# Fitting a nanobody to a KTSC domain-containing protein

How does a binder engage a surface where charged side chains, hydrophobic groups and strand backbone lie side by side? Covering nonpolar atoms is generally favorable, but polar groups stripped of water need new partners. That is the problem posed by this site on a KTSC domain-containing protein from Roseomonas.

Target sequence: MPQLNSSAIERIEHDPGSSLLAVWFRQESGRQRGPYLFQGVPRMLYEEFARSPSPGSFYNRRIKDRFRIAAWTDDPAGASLPGP

Starting nanobody (VHH): QVQLVESGGGSVQAGGSLRLSCAASGSTLSTHIMAWFRQAPGKGREGVAVIFGSITDYDAVKGRFTISQDNAKNTLYLQMNSLKPEDTAMYYCAATVIDTSGSTYRPRYDADYWGQGTQVTVSS

Predicted structure:
Amino acid sequence: MPQLNSSAIERIEHDPGSSLLAVWFRQESGRQRGPYLFQGVPRMLYEEFARSPSPGSFYNRRIKDRFRIAAWTDDPAGASLPGP
Amino acid sequence: QVQLVESGGGSVQAGGSLRLSCAASGSTLSTHIMAWFRQAPGKGREGVAVIFGSITDYDAVKGRFTISQDNAKNTLYLQMNSLKPEDTAMYYCAATVIDTSGSTYRPRYDADYWGQGTQVTVSS
């Protein structure tokens, strides 16, 4: 399921073979920001994230600053993804 | 150690299509986060598309470009459709080793391996 009903997080995806989590954020312009690629995220944690009624809160509590990331976007660290 | 060689660039008129290829040697693409980047004259390098397993993103170019990977040929592709003059740039293939341990933020342009680039020029 590529998208969530959330104002801050636009879409999440997970690759079970590598445990890589991809997160896209919604910018105020409506354009996606990302993906931010988090390494070592267990499938079960992704499934909890995808089912969360509050994806932004879940991200801040369980994902942000807890996994290694590979940033390739031109805006990797806006207000919703502060550096370590 | 991975070596990456891009090809398929060239000149094309606006509205046209090109398909870029990136041949890899020294390791398999399936064990890396693969991406295309581009850099226009006088501009910073920007991400175009990324692929890893079932994860892809091509929204950076508003759905006009599609990244794909042929693991049997160890080759990454970028299908570029509806080309515009602003797509004129040097296009680079990049690979990042997947590390499932630790937590480290990497800078935007910090891929582990880069190709030499292939030029795409779109004329009006």
């Amino acid at each position: 399921m590529p998208q969530l009903n959330s104002s801050a997080i636009e879409r999440i995806e997970h690759d079970p073979g590598s445990s890589l989590l991809a997160v896209w954020f919604r910018q105020e312009s409506g354009r996606q920001r990302g993906p931010y690629l988090f390494q070592g995220v267990p499938r079960m944690l992704y499934e909890e994230f995808a089912r969360s009624p509050s994806p932004g809160s879940f991200y801040n509590r369980r994902i942000k600053d807890r996994f290694r990331i590979a940033a390739w976007t031109d805006d990797p660290a806006g207000a919703s993804l502060p550096g370590p | 150690q991975v070596q990456l060689v891009e090809s398929g660039g060239g000149s094309v008129q606006a509205g046209g299509s090109l398909r870029l290829s990136c041949a890899a040697s020294g390791s398999t693409l399936s064990t890396h986060i693969m991406a295309w980047f581009r850099q226009a004259p006088g501009k910073g390098r920007e991400g175009v598309a990324v692929i890893f397993g079932s994860i892809t993103d091509y929204d950076a170019v508003k759905g006009r470009f599609t990244i794909s990977q042929d693991n049997a040929k160890n080759t990454l592709y970028l299908q570029m459709n509806s080309l515009k003059p602003e797509d004129t740039a040097m296009y680079y293939c990049a690979a990042t080793v997947i590390d499932t341990s630790g937590s480290t933020y990497r800078p935007r342009y910090d891929a582990d391996y880069w190709g030499q680039g292939t030029q795409v020029t779109v004329s009006s």

All structures and outcomes here are model predictions, so experiments might tell a different story. Numbering is sequential along each chain and follows no antibody scheme. The starting design, which has no reliably predicted pose, is the first running best.

## 1. Y105N

Q: What happens when Y105N trades an aromatic ring in the binder's CDR3 for a small amide?

A: Predicted binding is essentially unchanged, and the starting design stays. Neither version docks convincingly, so there are no contacts to compare.

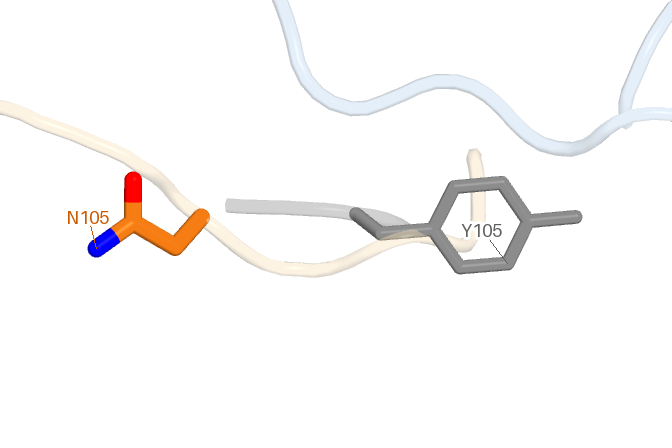
Y105N is shown with the old binder laid onto the new pose, the old side chain gray and the new orange; target residues, blue in close-ups, are too distant to be drawn. Each close-up shows one of several predicted models, with close polar atoms joined by dashes; the description keeps to bonds found in a majority of the models.

## 2. P107L/Y109F

Q: P107L/Y109F removes a proline's rigidity and a tyrosine's hydroxyl from CDR3. How does this candidate fare?

A: It performs about the same in silico and is set aside. The binder's placement remains too uncertain to give either position a role.

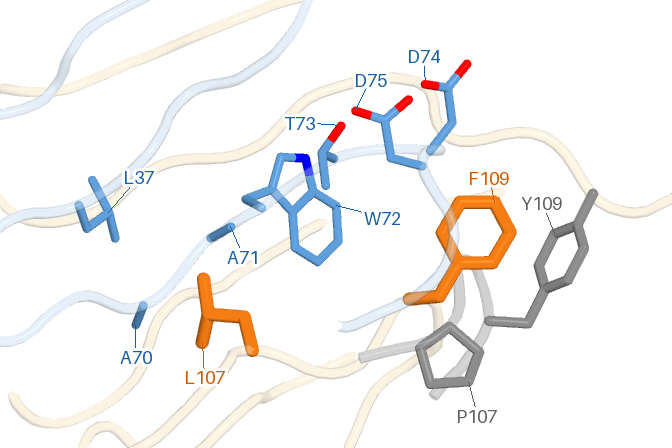
P107L/Y109F appears near target L37 and A70 through D75, with the old binder laid onto the new pose.

## 3. S54H

Q: What does S54H do by bringing an imidazole ring into CDR2?

A: There is no clear predicted change, so the running best stands. H54 grazes target E13 and D15, whereas serine has no dependable placement, but such light contact apparently adds little.

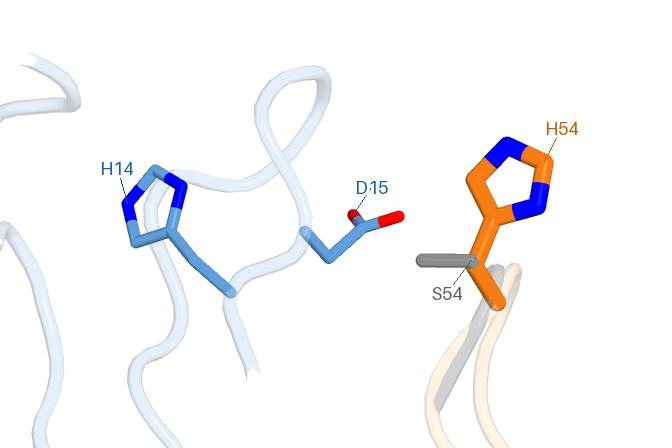
S54H is shown beside target H14 and D15.

## 4. V50W

Q: V50W exchanges a small branched side chain in CDR2 for an indole. What follows?

A: Predicted binding is greatly improved, and this candidate becomes the running best. The binder now has a defined pose, with W50 resting against target W72. A broad aromatic face plausibly provides a hydrophobic anchor that valine is too small to supply.

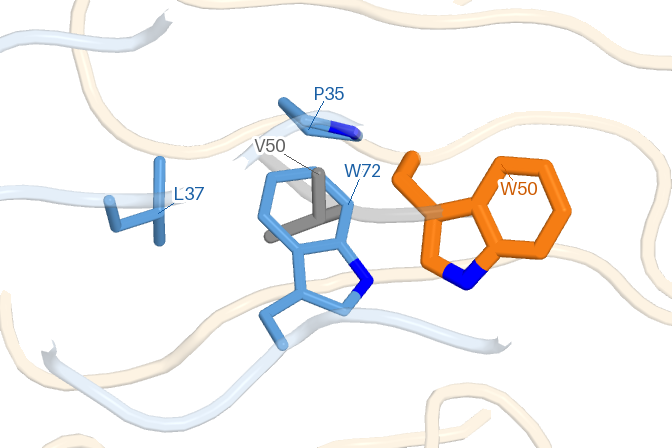
V50W is shown with target P35, L37 and W72.

## 5. W50I

Q: How does W50I, which keeps this position hydrophobic but makes it aliphatic, compare?

A: It underperforms in silico, so W50 stays. The pose shifts, and I50 meets target P35 in place of W72. Binder I33 picks up target L37, and binder A35 and F37 reach target W72, but hydrogen bonds to target H14, R68 and T73 disappear. The indole seems to help align the wider interface.

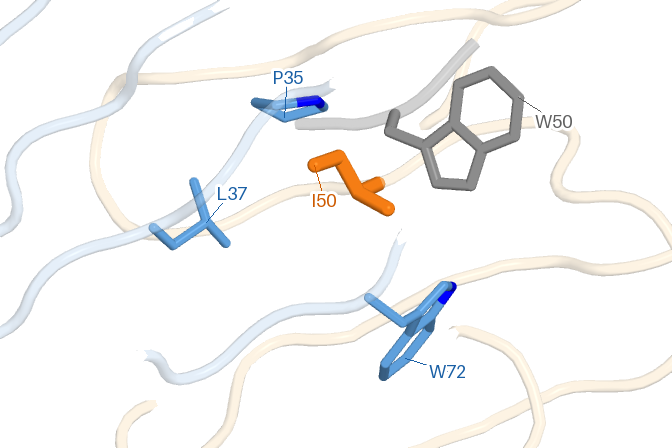
W50I is drawn among target P35, L37 and W72.

## 6. G53K

Q: What comes of G53K, which adds a long, positively charged side chain to CDR2?

A: Predicted binding is about level, and glycine is retained. K53 lies against target D15, which glycine only brushes. New contacts elsewhere, including a hydrogen bond from binder S103 to the target I69 backbone, may be offset by losses such as the bond from binder S54 to target H14.

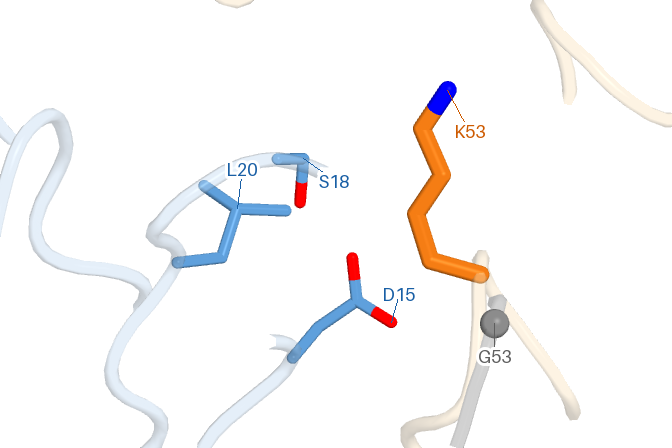
G53K appears with target D15, S18 and L20.

## 7. W50V/R108G

Q: W50V/R108G restores valine in CDR2 and deletes an arginine side chain in CDR3. What is the effect?

A: The predicted loss is large, and the pair is rejected. No trustworthy pose remains. In the running best, binder W50 touches target W72, while binder R108 lies along target W72, T73 and D74 and hydrogen-bonds with the backbone of target G34 and T73. The share of each substitution cannot be separated here.

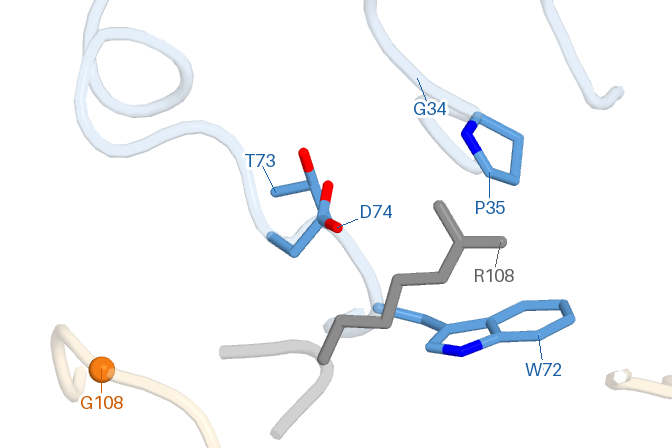
R108G is shown near target G34, P35, W72, T73 and D74, with the variant laid onto the earlier pose.

## 8. S54T/P107N

Q: S54T/P107N adds a methyl group in CDR2 and replaces a CDR3 proline with asparagine. Where does it land?

A: It outperforms the running best in silico, and both substitutions are carried forward. T54 keeps serine's hydrogen bonds to target H14 and D15. N107 skims target T73, as proline does, and also D74 and D75. Binder A35 and T96 gain packing against target W72, with T96 hydrogen-bonding to it too, while binder S101 loses its bond to target R68. A closer fit around that tryptophan may explain the gain, but neither substitution can claim it alone.

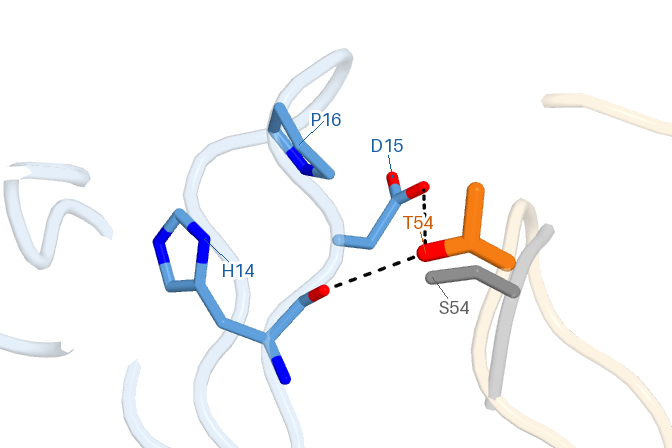
S54T is shown beside target H14, D15 and P16.

## 9. I55Y/T56A

Q: What results when I55Y/T56A enlarges one CDR2 side chain and trims its neighbor?

A: Predicted binding is sharply reduced, so neither is kept. In the running best, I55 nestles among target E13, H14, D15, L20 and A22, and the T56 backbone hydrogen-bonds to target R11. The candidate cannot be placed reliably. Tyrosine may be too bulky there, though T56A could contribute.

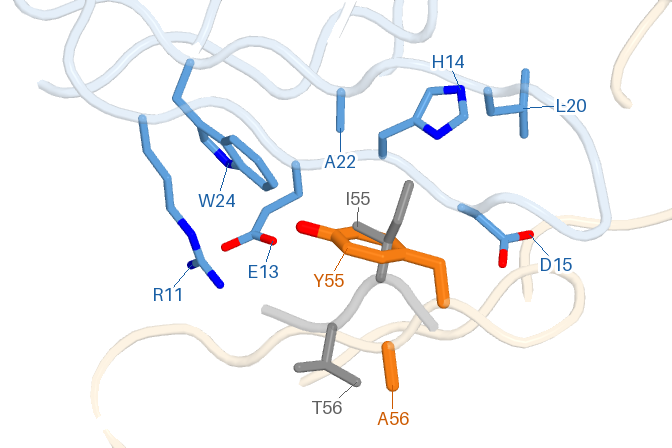
I55Y/T56A appears with target R11, E13, H14, D15, L20, A22 and W24.

## 10. G53L

Q: How does CDR2 respond to G53L, a branched hydrocarbon in place of glycine?

A: The substitution is predicted to diminish binding and is dropped. L53 presses on target D15, which glycine hardly reaches. Binder F52 trades target S18 for L37, binder I55 trades target H14 for W24, and binder T54 loses its hydrogen bond to the target H14 backbone. Leucine appears to nudge the loop out of a better arrangement.

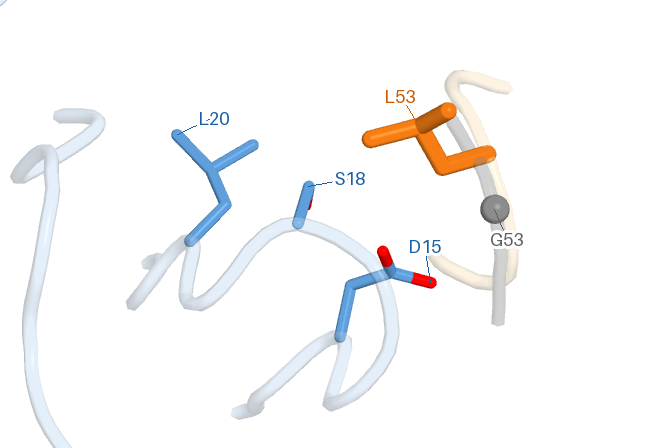
G53L is drawn with target D15, S18 and L20.

## 11. I55L

Q: I55L moves a methyl branch within a CDR2 side chain. What does that do?

A: It brings a predicted gain and becomes the running best. L55 keeps contact with target E13, H14, D15 and A22 but leaves L20, which does not itself explain the result. The benefit may arise in CDR3, where N107 now hydrogen-bonds to the backbone of target D74 and D75. Binder Y105 also moves from target Y36 to I69, while binder D99 loses a bond to target Q39.

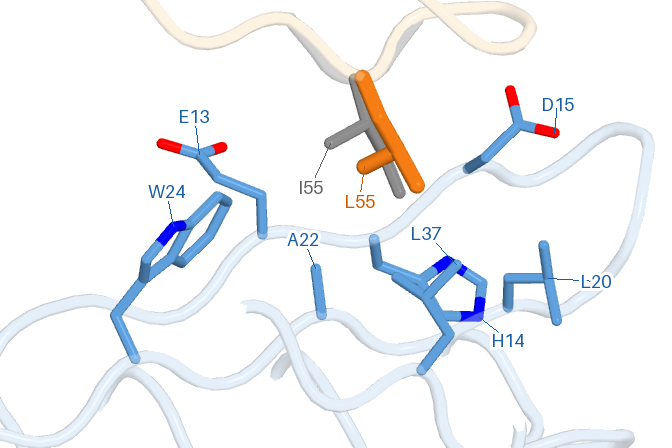
I55L is shown among target E13, H14, D15, L20, A22, W24 and L37.

## 12. N107D

Q: What happens when N107D turns a CDR3 amide into a similarly shaped carboxylate?

A: Predicted binding is reduced, and asparagine stays. N107 hydrogen-bonds to the backbone of target D74 and D75. Aspartate lacks the amide's donor group and places a negative charge near target D74, so lost bonds and repulsion probably both count.

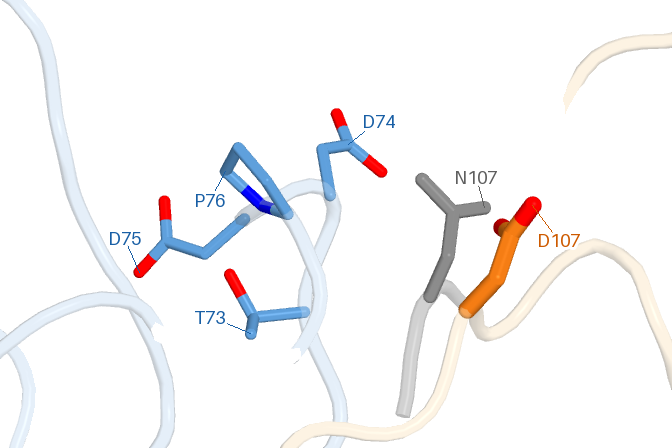
N107D appears beside target T73, D74, D75 and P76.

## 13. L55Y/G102S

Q: L55Y/G102S puts a phenol ring in CDR2 and a serine in CDR3. How does the pair perform?

A: It underperforms badly in silico and is discarded. The model no longer settles on a pose. In the running best, L55 fits against target E13, H14, D15 and A22, while G102 only skirts target Q39, R68 and I69. Both candidates with Y55 lose their pose, suggesting crowding, although neither tests tyrosine alone.

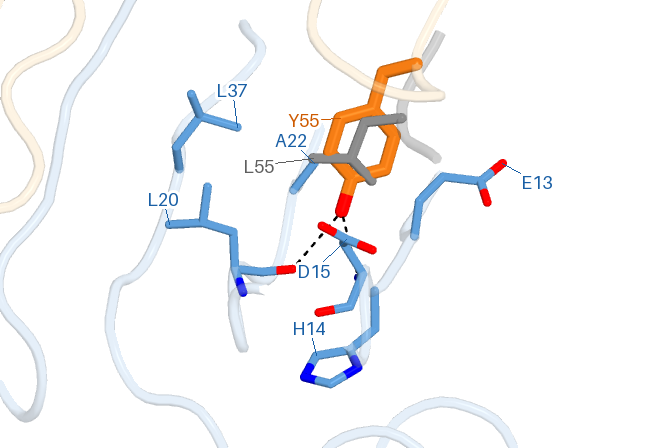
L55Y is shown with target E13, H14, D15, L20, A22 and L37.

## 14. T56E/N107L

Q: What follows from T56E/N107L, which adds an acid to CDR2 and a nonpolar side chain to CDR3?

A: A large predicted loss rules the pair out. E56 preserves the backbone hydrogen bond to target R11. L107 gives up asparagine's bonds to target D74 and D75 and leans on target W72, which loses its packing with binder A35 and W50 and its hydrogen bond with binder T96. Leucine may displace better partners, though the glutamate's part is not isolated.

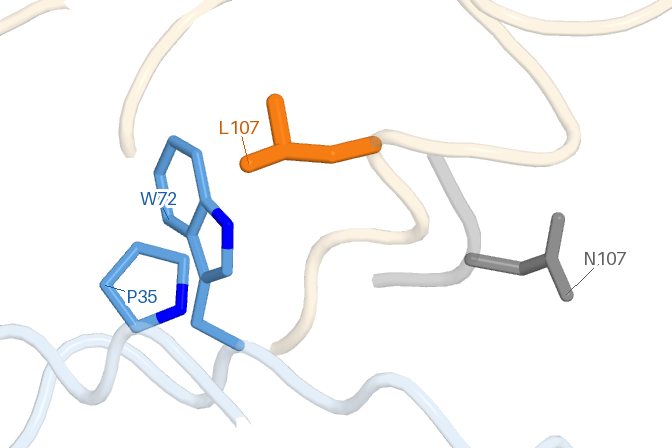
N107L is drawn near target P35 and W72, with the old binder laid onto the new pose.

## 15. W50V

Q: With T54, L55 and N107 now in the binder, what does W50V do alone?

A: It is predicted to diminish binding greatly, so tryptophan remains. W50 spans target W24, P35 and W72, whereas valine reaches only W72. Despite some new packing elsewhere, binder L55 leaves target A22, and binder T56 and T96 lose their hydrogen bonds to target R11 and W72, respectively. This supports the indole's role as an anchor.

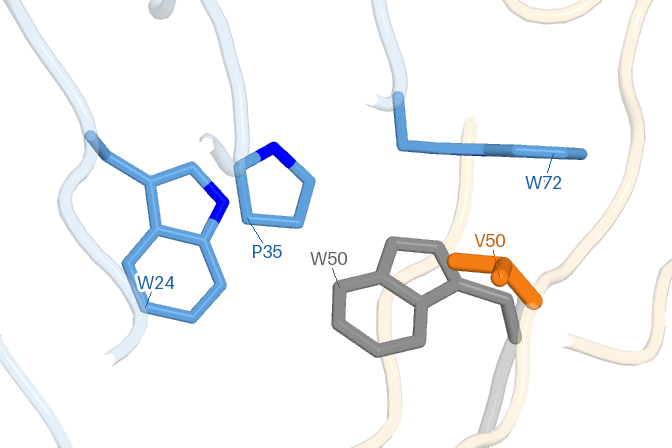
W50V appears with target W24, P35 and W72.

## 16. F52M/S101D

Q: F52M/S101D swaps a CDR2 ring for a flexible thioether and adds an acid to CDR3. What is the outcome?

A: The candidate underperforms in silico and is not adopted. F52 covers target S18 and L20, but M52 keeps only L20. D101, like serine, scarcely meets target R68, so the opposite charges yield no salt bridge. Binder S103 also lets go of target I69, and binder T96 loses its bond to target W72. Either substitution could be responsible.

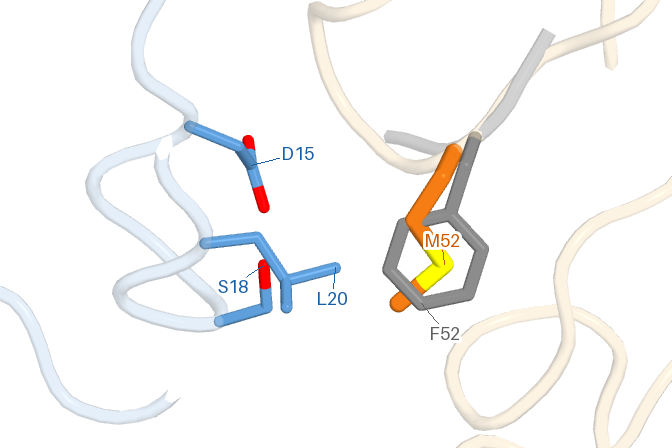
F52M is shown beside target D15, S18 and L20.

## 17. R108M

Q: How does R108M, which keeps a long CDR3 side chain but removes its charge, fare?

A: Predicted binding is strongly reduced, and arginine is retained. Methionine still touches target W72 and keeps the backbone bond with target T73, but cannot form arginine's salt bridge with target D74. Hydrogen bonds from binder T96, T104 and N107 to target W72, I69 and D74, respectively, also vanish. The charge pair likely steadies much of CDR3.

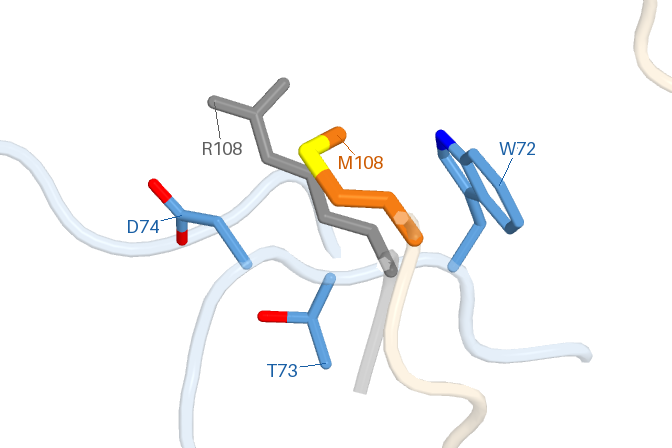
R108M is drawn with target W72, T73 and D74.

## 18. T54Y/R106H

Q: What is the effect of T54Y/R106H, which introduces rings into both CDR2 and CDR3?

A: The result is a steep predicted loss, and the running best holds. Y54 lies against target D15 and P16 and keeps its backbone bond to D15, but forfeits threonine's other hydrogen bonds, to target H14 and D15. H106 preserves backbone pairing with target A71 and T73, although binder A35, T96 and N107 lose contacts. Removing the small hydroxyl side chain is a plausible cause, but histidine may share the blame.

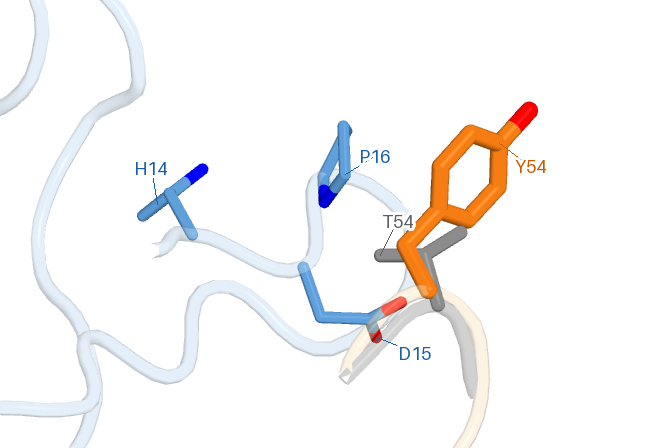
T54Y appears beside target H14, D15 and P16.

## 19. R106K

Q: R106K exchanges one positive CDR3 side chain for another. What happens?

A: Predicted binding is reduced, so arginine stays. Both residues pair through their backbone with target A71 and T73, leaving the difference unexplained locally. The effect may be indirect: binder T104 loses its backbone bond with target I69, binder Y105 leaves that same residue, and binder T96 loses its bond to target W72.

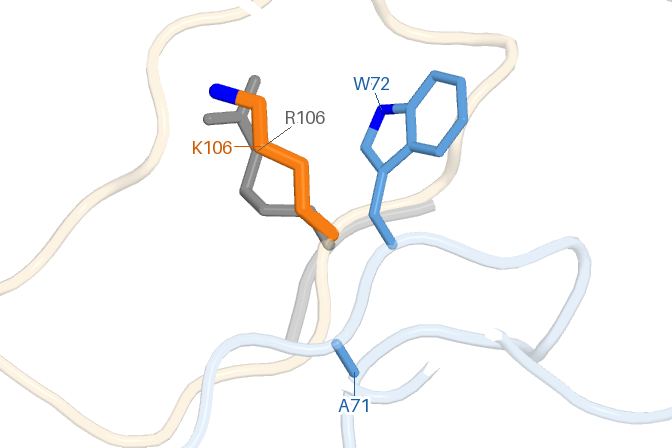
R106K is shown with target A71 and W72.

## The resulting design and what the target wants

The overall best is candidate 11, carrying V50W/S54T/I55L/P107N. It far outperforms the starting design in silico, and its interface is predicted with moderate confidence.

Final sequence: QVQLVESGGGSVQAGGSLRLSCAASGSTLSTHIMAWFRQAPGKGREGVAWIFGTLTDYDAVKGRFTISQDNAKNTLYLQMNSLKPEDTAMYYCAATVIDTSGSTYRNRYDADYWGQGTQVTVSS

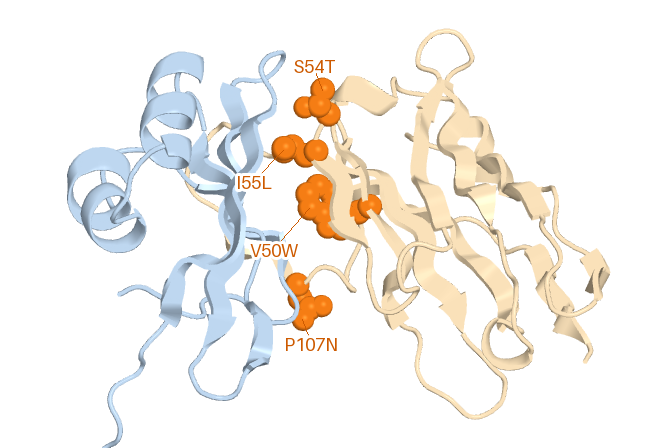
The whole final complex shows the target in pale blue and the binder in pale orange, with side chains that differ from the start as orange spheres.

The predictions favor an interface built around target W72. A large aromatic residue, tryptophan, at binder position 50 bridges it to target W24 and P35, while binder I33, A35 and T96 supply further packing.

In CDR2, they favor a small hydroxyl side chain at 54 to hydrogen-bond with target H14 and D15, and an aliphatic one at 55, with leucine ahead of isoleucine. Neither tested replacement improves on G53. F52 appears worth keeping, though it is only changed as part of a pair. Binder D57 forms a modelled salt bridge with target R11, but its importance is untested.

In CDR3, they favor backbone pairing of T104, R106 and R108 along the target strand from I69 to T73. Side chains matter here too: arginine over lysine at 106, a neutral amide at 107 for the backbone of target D74 and D75, and arginine at 108 for the charge of target D74.

The predictions argue against shrinking binder position 50, placing leucine at 53, making 107 acidic or neutralizing 108. Less certainly, because the evidence comes from paired substitutions, they also disfavor tyrosine at 54 or 55 and leucine in place of N107.